# Nanobody variants against a Desulfobacterales histidine kinase

The nanobody covers a helical surface of its target, a histidine kinase from Desulfobacterales, where leucine, isoleucine and tyrosine side chains lie among lysines and acidic residues. The target sequence may represent a single domain of the protein.

Target: MENIDDLKKRLEVLGDKIREVKKRLPAHSVKPHQLMSLFELEDEYDDVLLKIRKIKQGQQGGRTTTTT

Starting nanobody: QVQLQESGGGLVQPGGSLRLSCAASGFTVGLVTMGWFRQAPGKEREFVAASNSRRGSANYADSVKGRFTISTDNAKNTVYLQMNSLNSGDTAVYYCAAAYTDDYGVTDPSEYDYWGQGTQVTVSS

A model of the two together, with the target as the first chain:
């Protein structure tokens, strides 16, 4: 199981990558592969946040089943 | 090592203004929800404001809407609370806090992972 400190470090790496991709996006002509790269990074970022939240909920003694 | 360090508190006259700062280290403020809370003597810690830079907006307690503004400076990794039109009801210790979530509607202190030590704001009558 991933520990929360490693997940937080991964979140920082993803944040840097997302920022770099956004810097390189043109104002008026965004290519499909640039959009796909950004979507993949933001999806992974959201997955990392979800993992952090699950760990915190487990430490608080309860889990709720969710469909997402 | 995560630290949140508040500054900018002090004594101010009614109707005056202050800007609080919260310098963060050990994480990037733009990646999490940043919030401000306050606690007056004999009262529970109460929500003041929160924002998340990725989601682009802010949430405020009704008692401070229109008077307080939360903002960030990502280059300095610092969060601010601009407080205008201060009154005696604003006297409290103000705390900066951070939560690993993209939901800036989180008003419960238990949702926040990191806290500063607080800075005193006193509005003299």
């Amino acid at each position: 199981m991933e520990n929360i400190d490693d997940l937080k470090k991964r979140l920082e790496v993803l944040g840097d990558k997302i920022r770099e991709v956004k810097k390189r996006l043109p104002a008026h002509s965004v290519k499909p592969h640039q959009l796909m790269s950004l979507f993949e990074l933001e999806d992974e970022y959201d997955d990392v946040l979800l993992k952090i939240r699950k760990i915190k909920q487990g430490q608080q003694g309860g889990r709720t089943t969710t469909t997402t | 090592q995560v630290q949140l360090q508040e500054s900018g508190g002090g004594l101010v006259q009614p109707g005056g203004s202050l800007r609080l700062s919260c310098a963060a280290s050990g994480f990037t403020v733009g990646l999490v929800t940043m919030g401000w809370f306050r606690q007056a003597p004999g009262k529970e810690r109460e929500f003041v404001a929160a924002s998340n830079s990725r989601r682009g907006s802010a949430n405020y307690a009704d008692s401070v809407k229109g008077r307080f503004t939360i903002s960030t400076d990502n280059a300095k990794n610092t969060v601010y609370l601009q407080m205008n039109s201060l009154n005696s009801g604003d006297t409290a210790v103000y705390y900066c806090a951070a939560a690993y979530t993209d939901d800036y509607g989180v008003t419960d202190p238990s949702e926040y992972d990191y806290w500063g030590q607080g800075t005193q704001v006193t509005v003299s009558s």

However plausible, all structures and binding effects described here are computed, not measured. Residues are numbered sequentially along each chain, without an antibody numbering scheme.

All three binding loops (CDRs) of the starting design reach the target. In CDR1, T28 hydrogen-bonds to target E12 through backbone and side chain, while L31 rests against target E12, G15 and Y45 and has a backbone hydrogen bond with that tyrosine. In CDR2, R54 lies against target Y45 and forms a salt bridge with target D46. In CDR3, Y100 covers target K8, L11 and I52, and D102 touches target L49 close to the like-charged D46. From the same loop, D113 forms a salt bridge with target K56, and Y114 hydrogen-bonds to target K8.

Each variant is built on and compared with the current lead, initially the starting design. All mutations are in the nanobody.

1. T to H at position 28 with D to Y at position 113 gives a far poorer predicted binder. Histidine replaces the small hydroxyl side chain bonded to target E12, and tyrosine removes the negative charge paired with target K56. The variant cannot be placed reliably on the target, and either loss could be responsible.

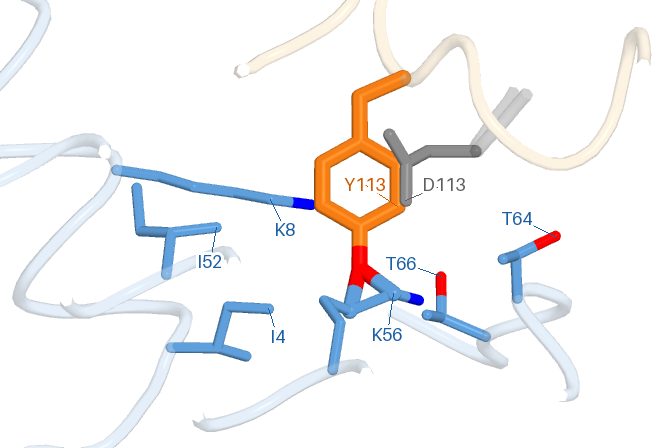
D to Y at position 113, with the old side chain gray, the new one orange, and target residues including K8, I52 and K56 blue. Here and below, any dashes link polar atoms that lie close in one sampled model; the text counts only contacts that most of the models share.

2. With T to N at position 28 and D to V at position 113, predicted affinity falls sharply. Asparagine can hydrogen-bond but may not match threonine's geometry at target E12, and valine offers target K56 no charge. No dependable pose emerges to separate these explanations.

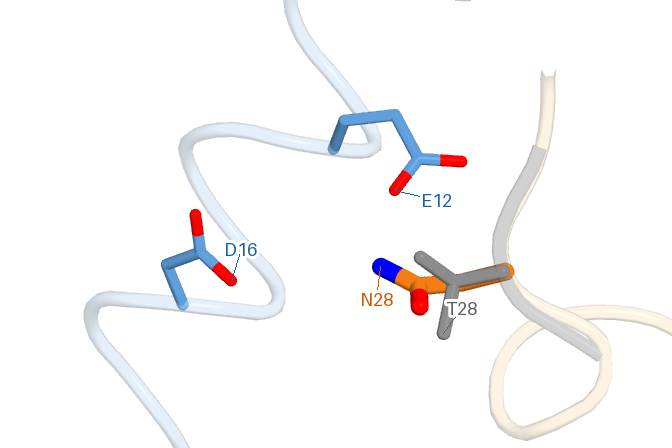
T to N at position 28, laid onto the earlier design's pose near target E12 and D16.

3. Combining Y to N at position 100 with S to Q at position 110 is predicted to be very harmful. In CDR3, S110 only grazes target Q60, whereas Y100 covers target K8, L11 and I52. Losing the aromatic ring seems the likelier cause, although the new contacts are uncertain.

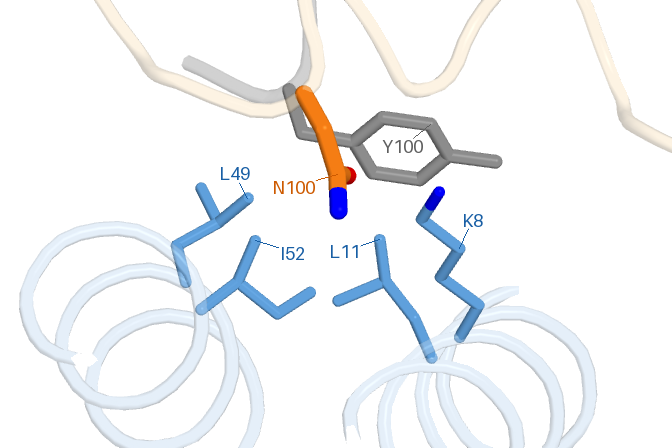
Y to N at position 100, overlaid on the earlier pose beside target K8, L11, L49 and I52.

4. S to G at position 57 with D to P at position 108 outperforms the starting design in silico and becomes the current lead. Neither position, in CDR2 and CDR3 respectively, has a lasting target contact before or after, so contacts do not explain the gain. Glycine frees the backbone and proline restricts it, which might favor useful loop shapes.

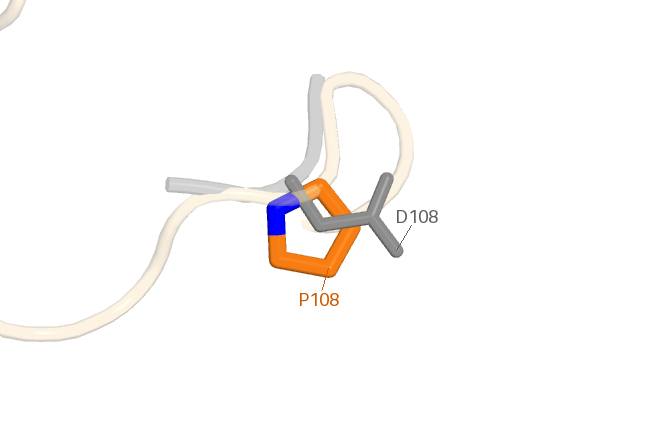
D to P at position 108, with no target residue near enough to draw.

5. After T to N at position 28 and S to Y at position 110, the modelled interaction gets much weaker. No trustworthy pose is found. S110 merely brushes target Q60, so disturbing the bonds from T28 to target E12 is the simpler explanation, though the bulk of the new tyrosine could also matter.

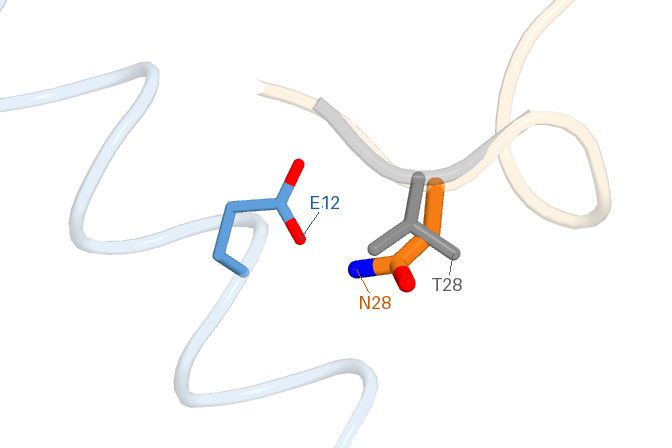
T to N at position 28, superimposed on the earlier pose next to target E12.

6. V to T at position 32, A to T at position 58 and T to L at position 107 together make a better predicted binder, which is carried forward. V32 in CDR1 has only a glancing contact with target Y45, and none of the new residues touches the target steadily. The pose shifts, however: Y100 now lies against target E12 and hydrogen-bonds to it, and D113 settles against target K8. The benefit is probably indirect and cannot be assigned to one mutation.

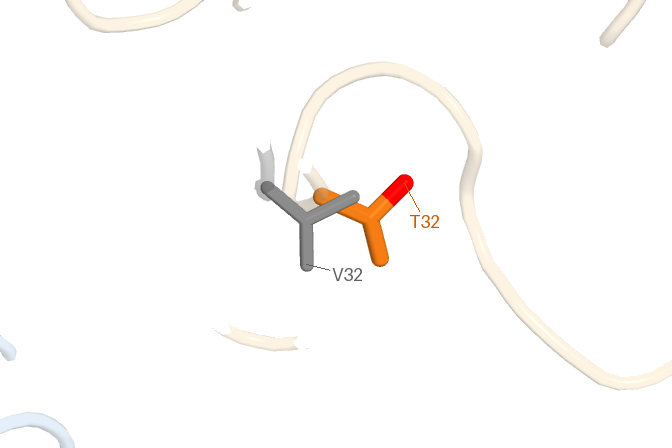
V to T at position 32, with no target residue within drawing distance.

7. With F to Y at position 27, Y to I at position 100 and D to Y at position 102, predicted affinity falls. Where F27 skims target E12, Y27 hydrogen-bonds to it and also contacts target K8. Y102 removes a like-charge pairing and covers target D46, L49 and L50. I100 retains target K8 and adds a backbone hydrogen bond to target K56, but gives up target L11 and E12. In the shifted pose, V29 and T32 gain packing while T28 and L31 lose their hold on target E12, and the losses appear to outweigh the gains.

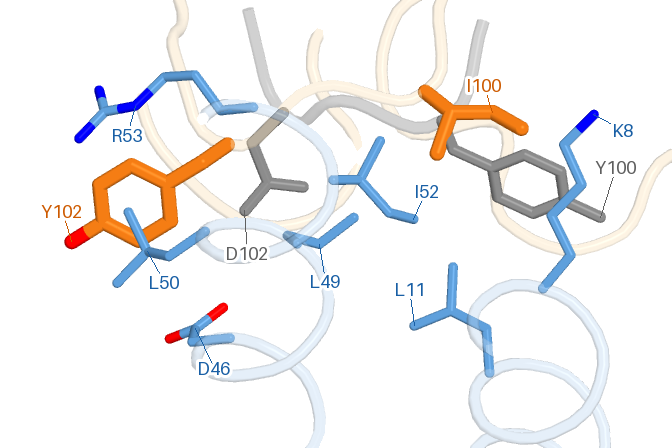
Y to I at position 100 and D to Y at position 102, among target residues including K8, L11, D46 and L49.

8. R to W at position 54, Y to N at position 112 and D to V at position 113 produce a variant that greatly underperforms in silico. In the current lead, R54 forms salt bridges with target E42 and D46, and D113 with target K8 and K56, while Y112 makes no persistent contact. Removing these complementary charges plausibly explains why the variant has no well-defined position on the target.

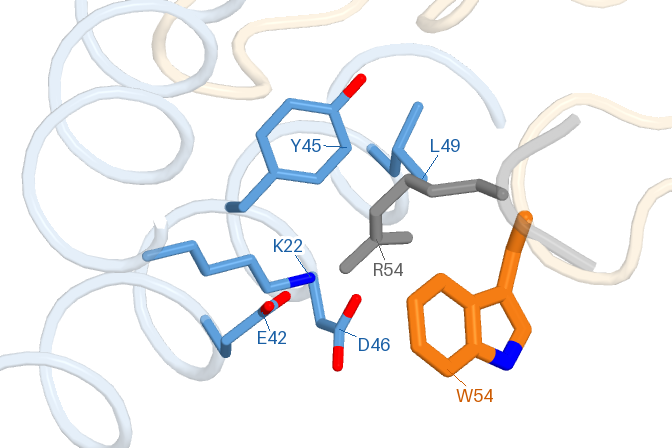
R to W at position 54, laid onto the earlier pose near target E42, Y45 and D46.

9. D to N at position 113 plus Y to R at position 114 is predicted to be strongly harmful. Asparagine keeps roughly the shape of aspartate but cannot form salt bridges with target K8 and K56. Arginine replaces a tyrosine lightly touching target K8 and might repel that lysine. Without a reliable pose, both explanations remain inferences.

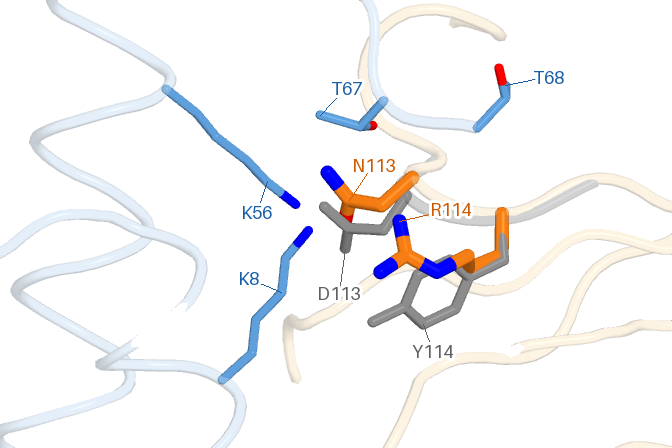
D to N at position 113 and Y to R at position 114, overlaid on the earlier pose by target K8 and K56.

10. With D to Y at position 102, E to W at position 111 and Y to H at position 114, the modelled interaction gets weaker. Locally the changes look favorable: Y102 hydrogen-bonds to target D46, and W111 keeps a backbone hydrogen bond to target K56 while spreading over target K56, Q57 and Q60. Position 114 trades a faint contact with target K8 for one with target E12. As the pose shifts, however, T28 and L31 leave target E12 and reach target R19 and I18, respectively. As in variant 7, that departure may cost more than the added packing returns.

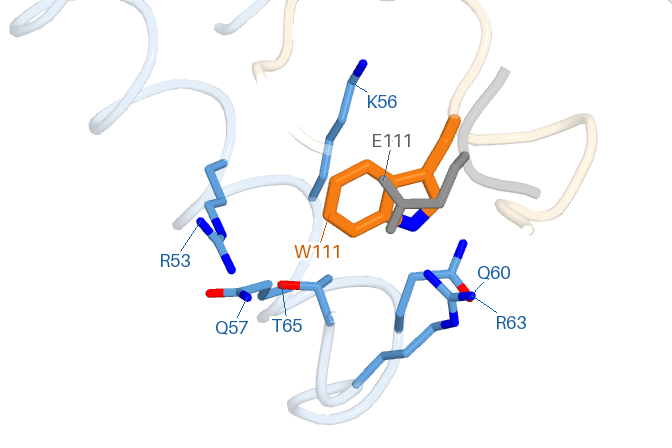
E to W at position 111, with target residues including K56, Q57 and Q60.

11. Y to F at position 112 with Y to W at position 114 yields a much poorer predicted binder. Its placement on the target is uncertain. Y112 has no steady contact and Y114 hardly reaches target K8, so the contacts leave this large effect unexplained.

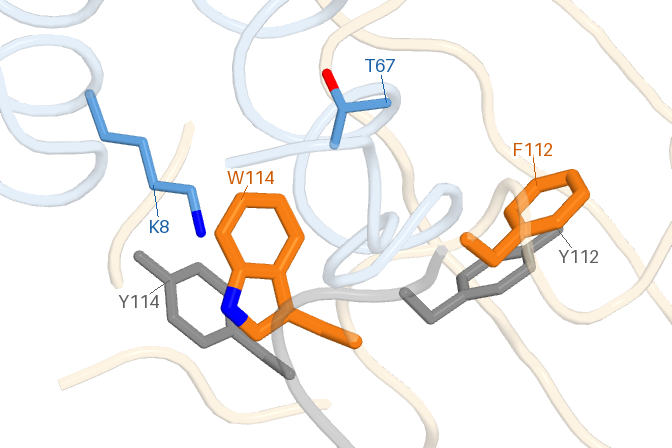
Y to F at position 112 and Y to W at position 114, with target K8 and T67.

12. Following T to S at position 28, L to F at position 31 and D to R at position 113, predicted affinity falls steeply. No convincing pose is available, but arginine would put a positive charge where D113 pairs with target K8 and K56. Phenylalanine may also be too bulky for leucine's place by target G15 and Y45, and serine, despite its hydroxyl, may hold target E12 less firmly.

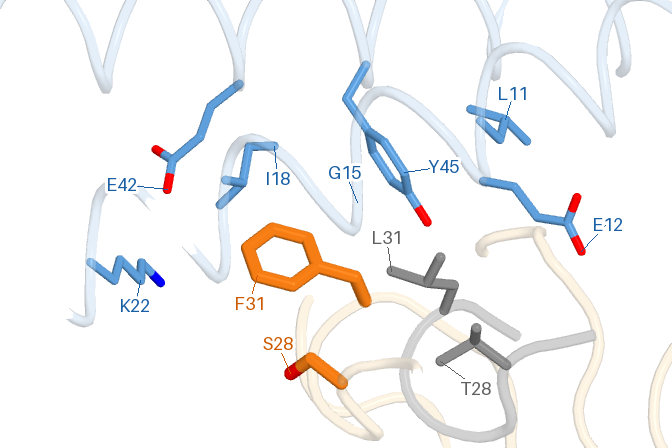
L to F at position 31 and T to S at position 28, near target E12, G15 and Y45.

13. L to F at position 31 together with Y to P at position 100 underperforms in silico by a wide margin. Proline lacks the aromatic ring and hydroxyl that engage target K8, L11 and E12, and it may bend CDR3. Phenylalanine could again crowd the site beside target Y45, but the pose is too uncertain to tell.

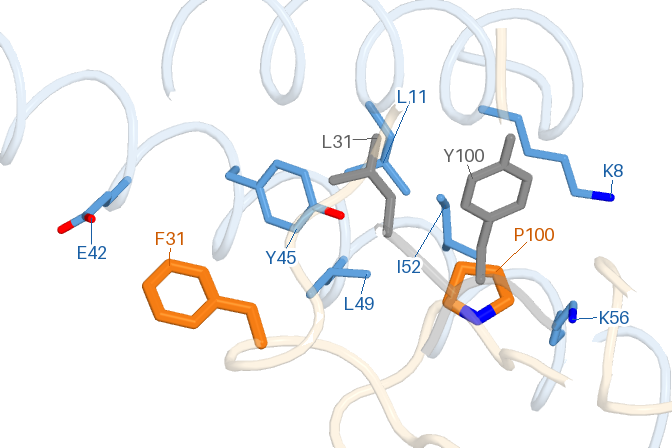
Y to P at position 100 and L to F at position 31, with target residues including K8, L11 and Y45.

14. With G to S at position 30 and A to V at position 99, predicted affinity rises, and this variant becomes the current lead. S30 in CDR1 gains a faint contact with target R19, and V99 in CDR3 grazes target K56 just as alanine does. Elsewhere, Y114 gains a hydrogen bond to target K8, while E111 loses its backbone bond to target K56 and D113 loses its packing against target K8. The mutations adjoin L31 and Y100 and may steady their loops, since the mixed contact changes offer no clear explanation.

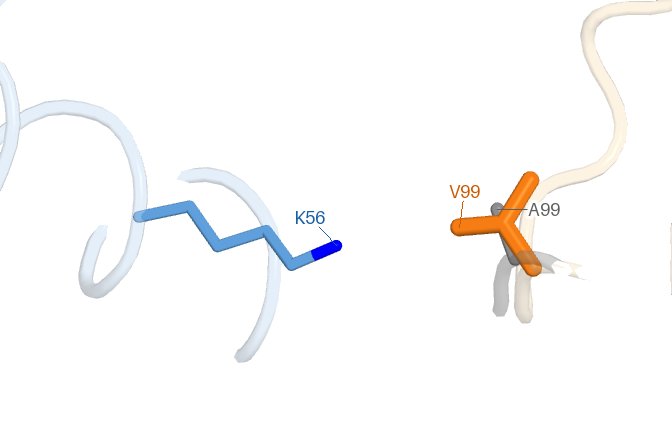
A to V at position 99 beside target K56.

15. L to M at position 31 with Y to W at position 114 is predicted to be harmful. M31 keeps the contacts with target G15 and Y45 but exchanges target E12 for I18. W114 leans against target K8 without tyrosine's hydrogen bond. T28 and Y100 also lose their hydrogen bonds to target E12, which probably contributes to the decline.

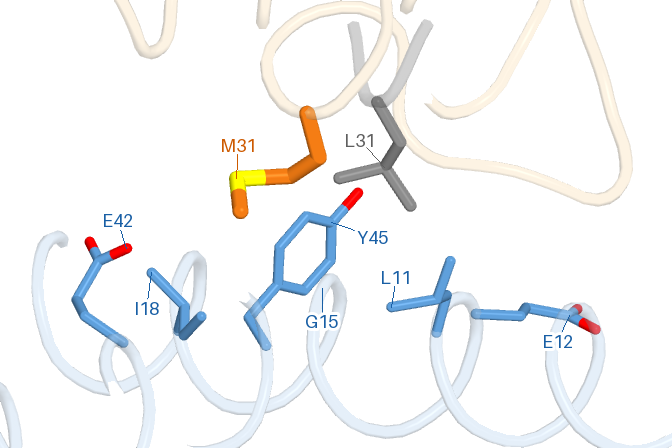
L to M at position 31, among target residues including E12, G15, I18 and Y45.

16. After F to L at position 27, R to L at position 54 and Y to R at position 100, the modelled interaction gets far weaker. F27 scarcely meets target E12, so the other mutations are likelier causes. Leucine at 54 cannot form salt bridges with target E42 and D46, and arginine at 100 would bring positive charge near target K8 and the nonpolar L11. The variant's own contacts cannot be assigned with confidence.

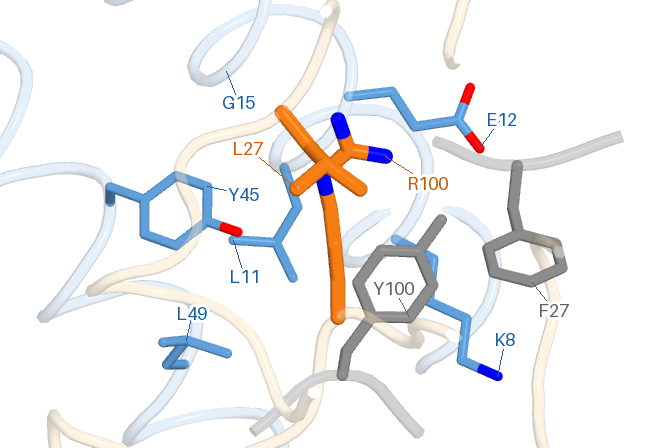
Y to R at position 100 and F to L at position 27, near target K8, L11 and E12.

17. L to D at position 31 with D to Q at position 103 is a far poorer predicted binder. D31 keeps the backbone hydrogen bond to target Y45 and gains a salt bridge with target R19, but it loses leucine's packing and sits near the like-charged target E12. Y100 also stops packing against that glutamate. Q103 newly touches target R53, D102 leaves target D46 to pair with the same arginine, and S30 hydrogen-bonds to target R19. These mostly polar gains apparently fail to replace the nonpolar fit at position 31.

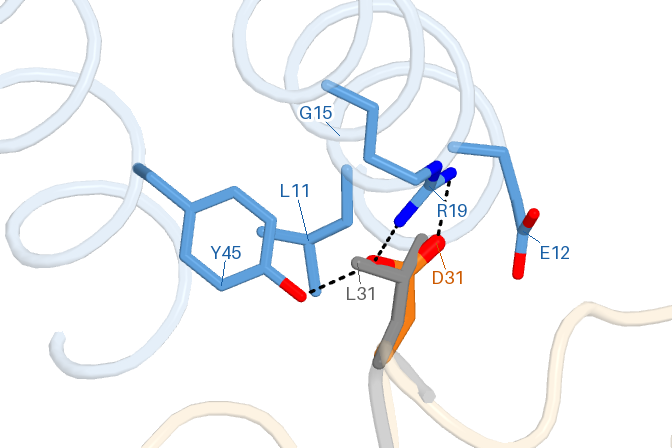
L to D at position 31, with target residues including E12, R19 and Y45.

18. T to R at position 28 with R to Y at position 55 underperforms in silico. R28 keeps the backbone hydrogen bond to target E12 but loses the side-chain bond and approaches the like-charged target R19. In CDR2, where R55 has no steady contact, Y55 hydrogen-bonds to target D46 and rests on target L49. D102 again leaves target D46 for a salt bridge with target R53. Because those changes look favorable, position 28 is the more likely source of the loss.

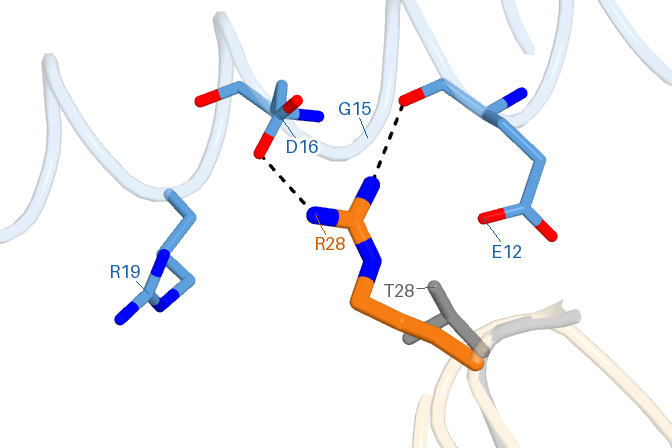
T to R at position 28, with target E12, G15, D16 and R19.

The best design overall is variant 14, a far better predicted binder than the starting design. It carries the mutations of variants 4, 6 and 14, and its interface is modelled with confidence.

Final nanobody: QVQLQESGGGLVQPGGSLRLSCAASGFTVSLTTMGWFRQAPGKEREFVAASNSRRGGTNYADSVKGRFTISTDNAKNTVYLQMNSLNSGDTAVYYCAAVYTDDYGVLPPSEYDYWGQGTQVTVSS

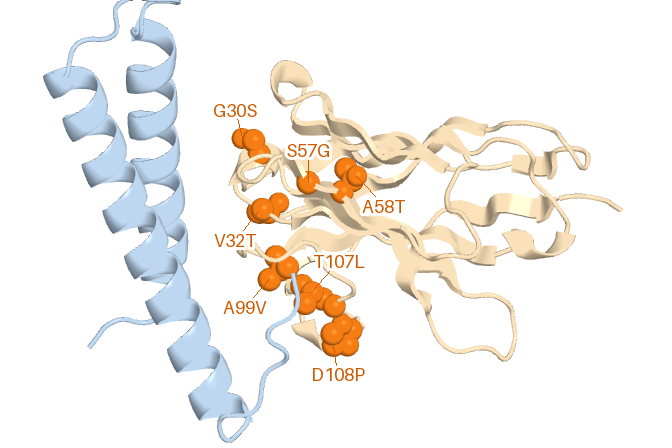
The whole final complex, with the target pale blue, the nanobody pale orange, and side chains that differ from the start as orange spheres.

The predictions favor a binder that surrounds target E12 and matches the charges elsewhere on the site, although no variant tests a mutation alone. In CDR1, they favor a small hydrogen-bonding threonine at 28 and an aliphatic leucine at 31, fitted against target E12, G15 and Y45. In CDR2, they favor a positive arginine at 54 for target E42 and D46. In CDR3, they favor tyrosine at 100 to cover target K8 and L11 and bond to target E12, a negative aspartate at 113 for target K8 and K56, and tyrosine at 114 to hydrogen-bond to target K8.

Every variant that replaces one of these residues has lower predicted affinity, even when the replacement is conservative. The predictions particularly disfavor removing the charges at 54 and 113 or putting an aromatic or acidic side chain at 31. Extra packing, or relief of the like-charge pairing between D102 and target D46, does not appear to compensate for disturbed contacts at target E12. The predicted gains come instead from positions with little or no target contact, changed while the main interface side chains are kept.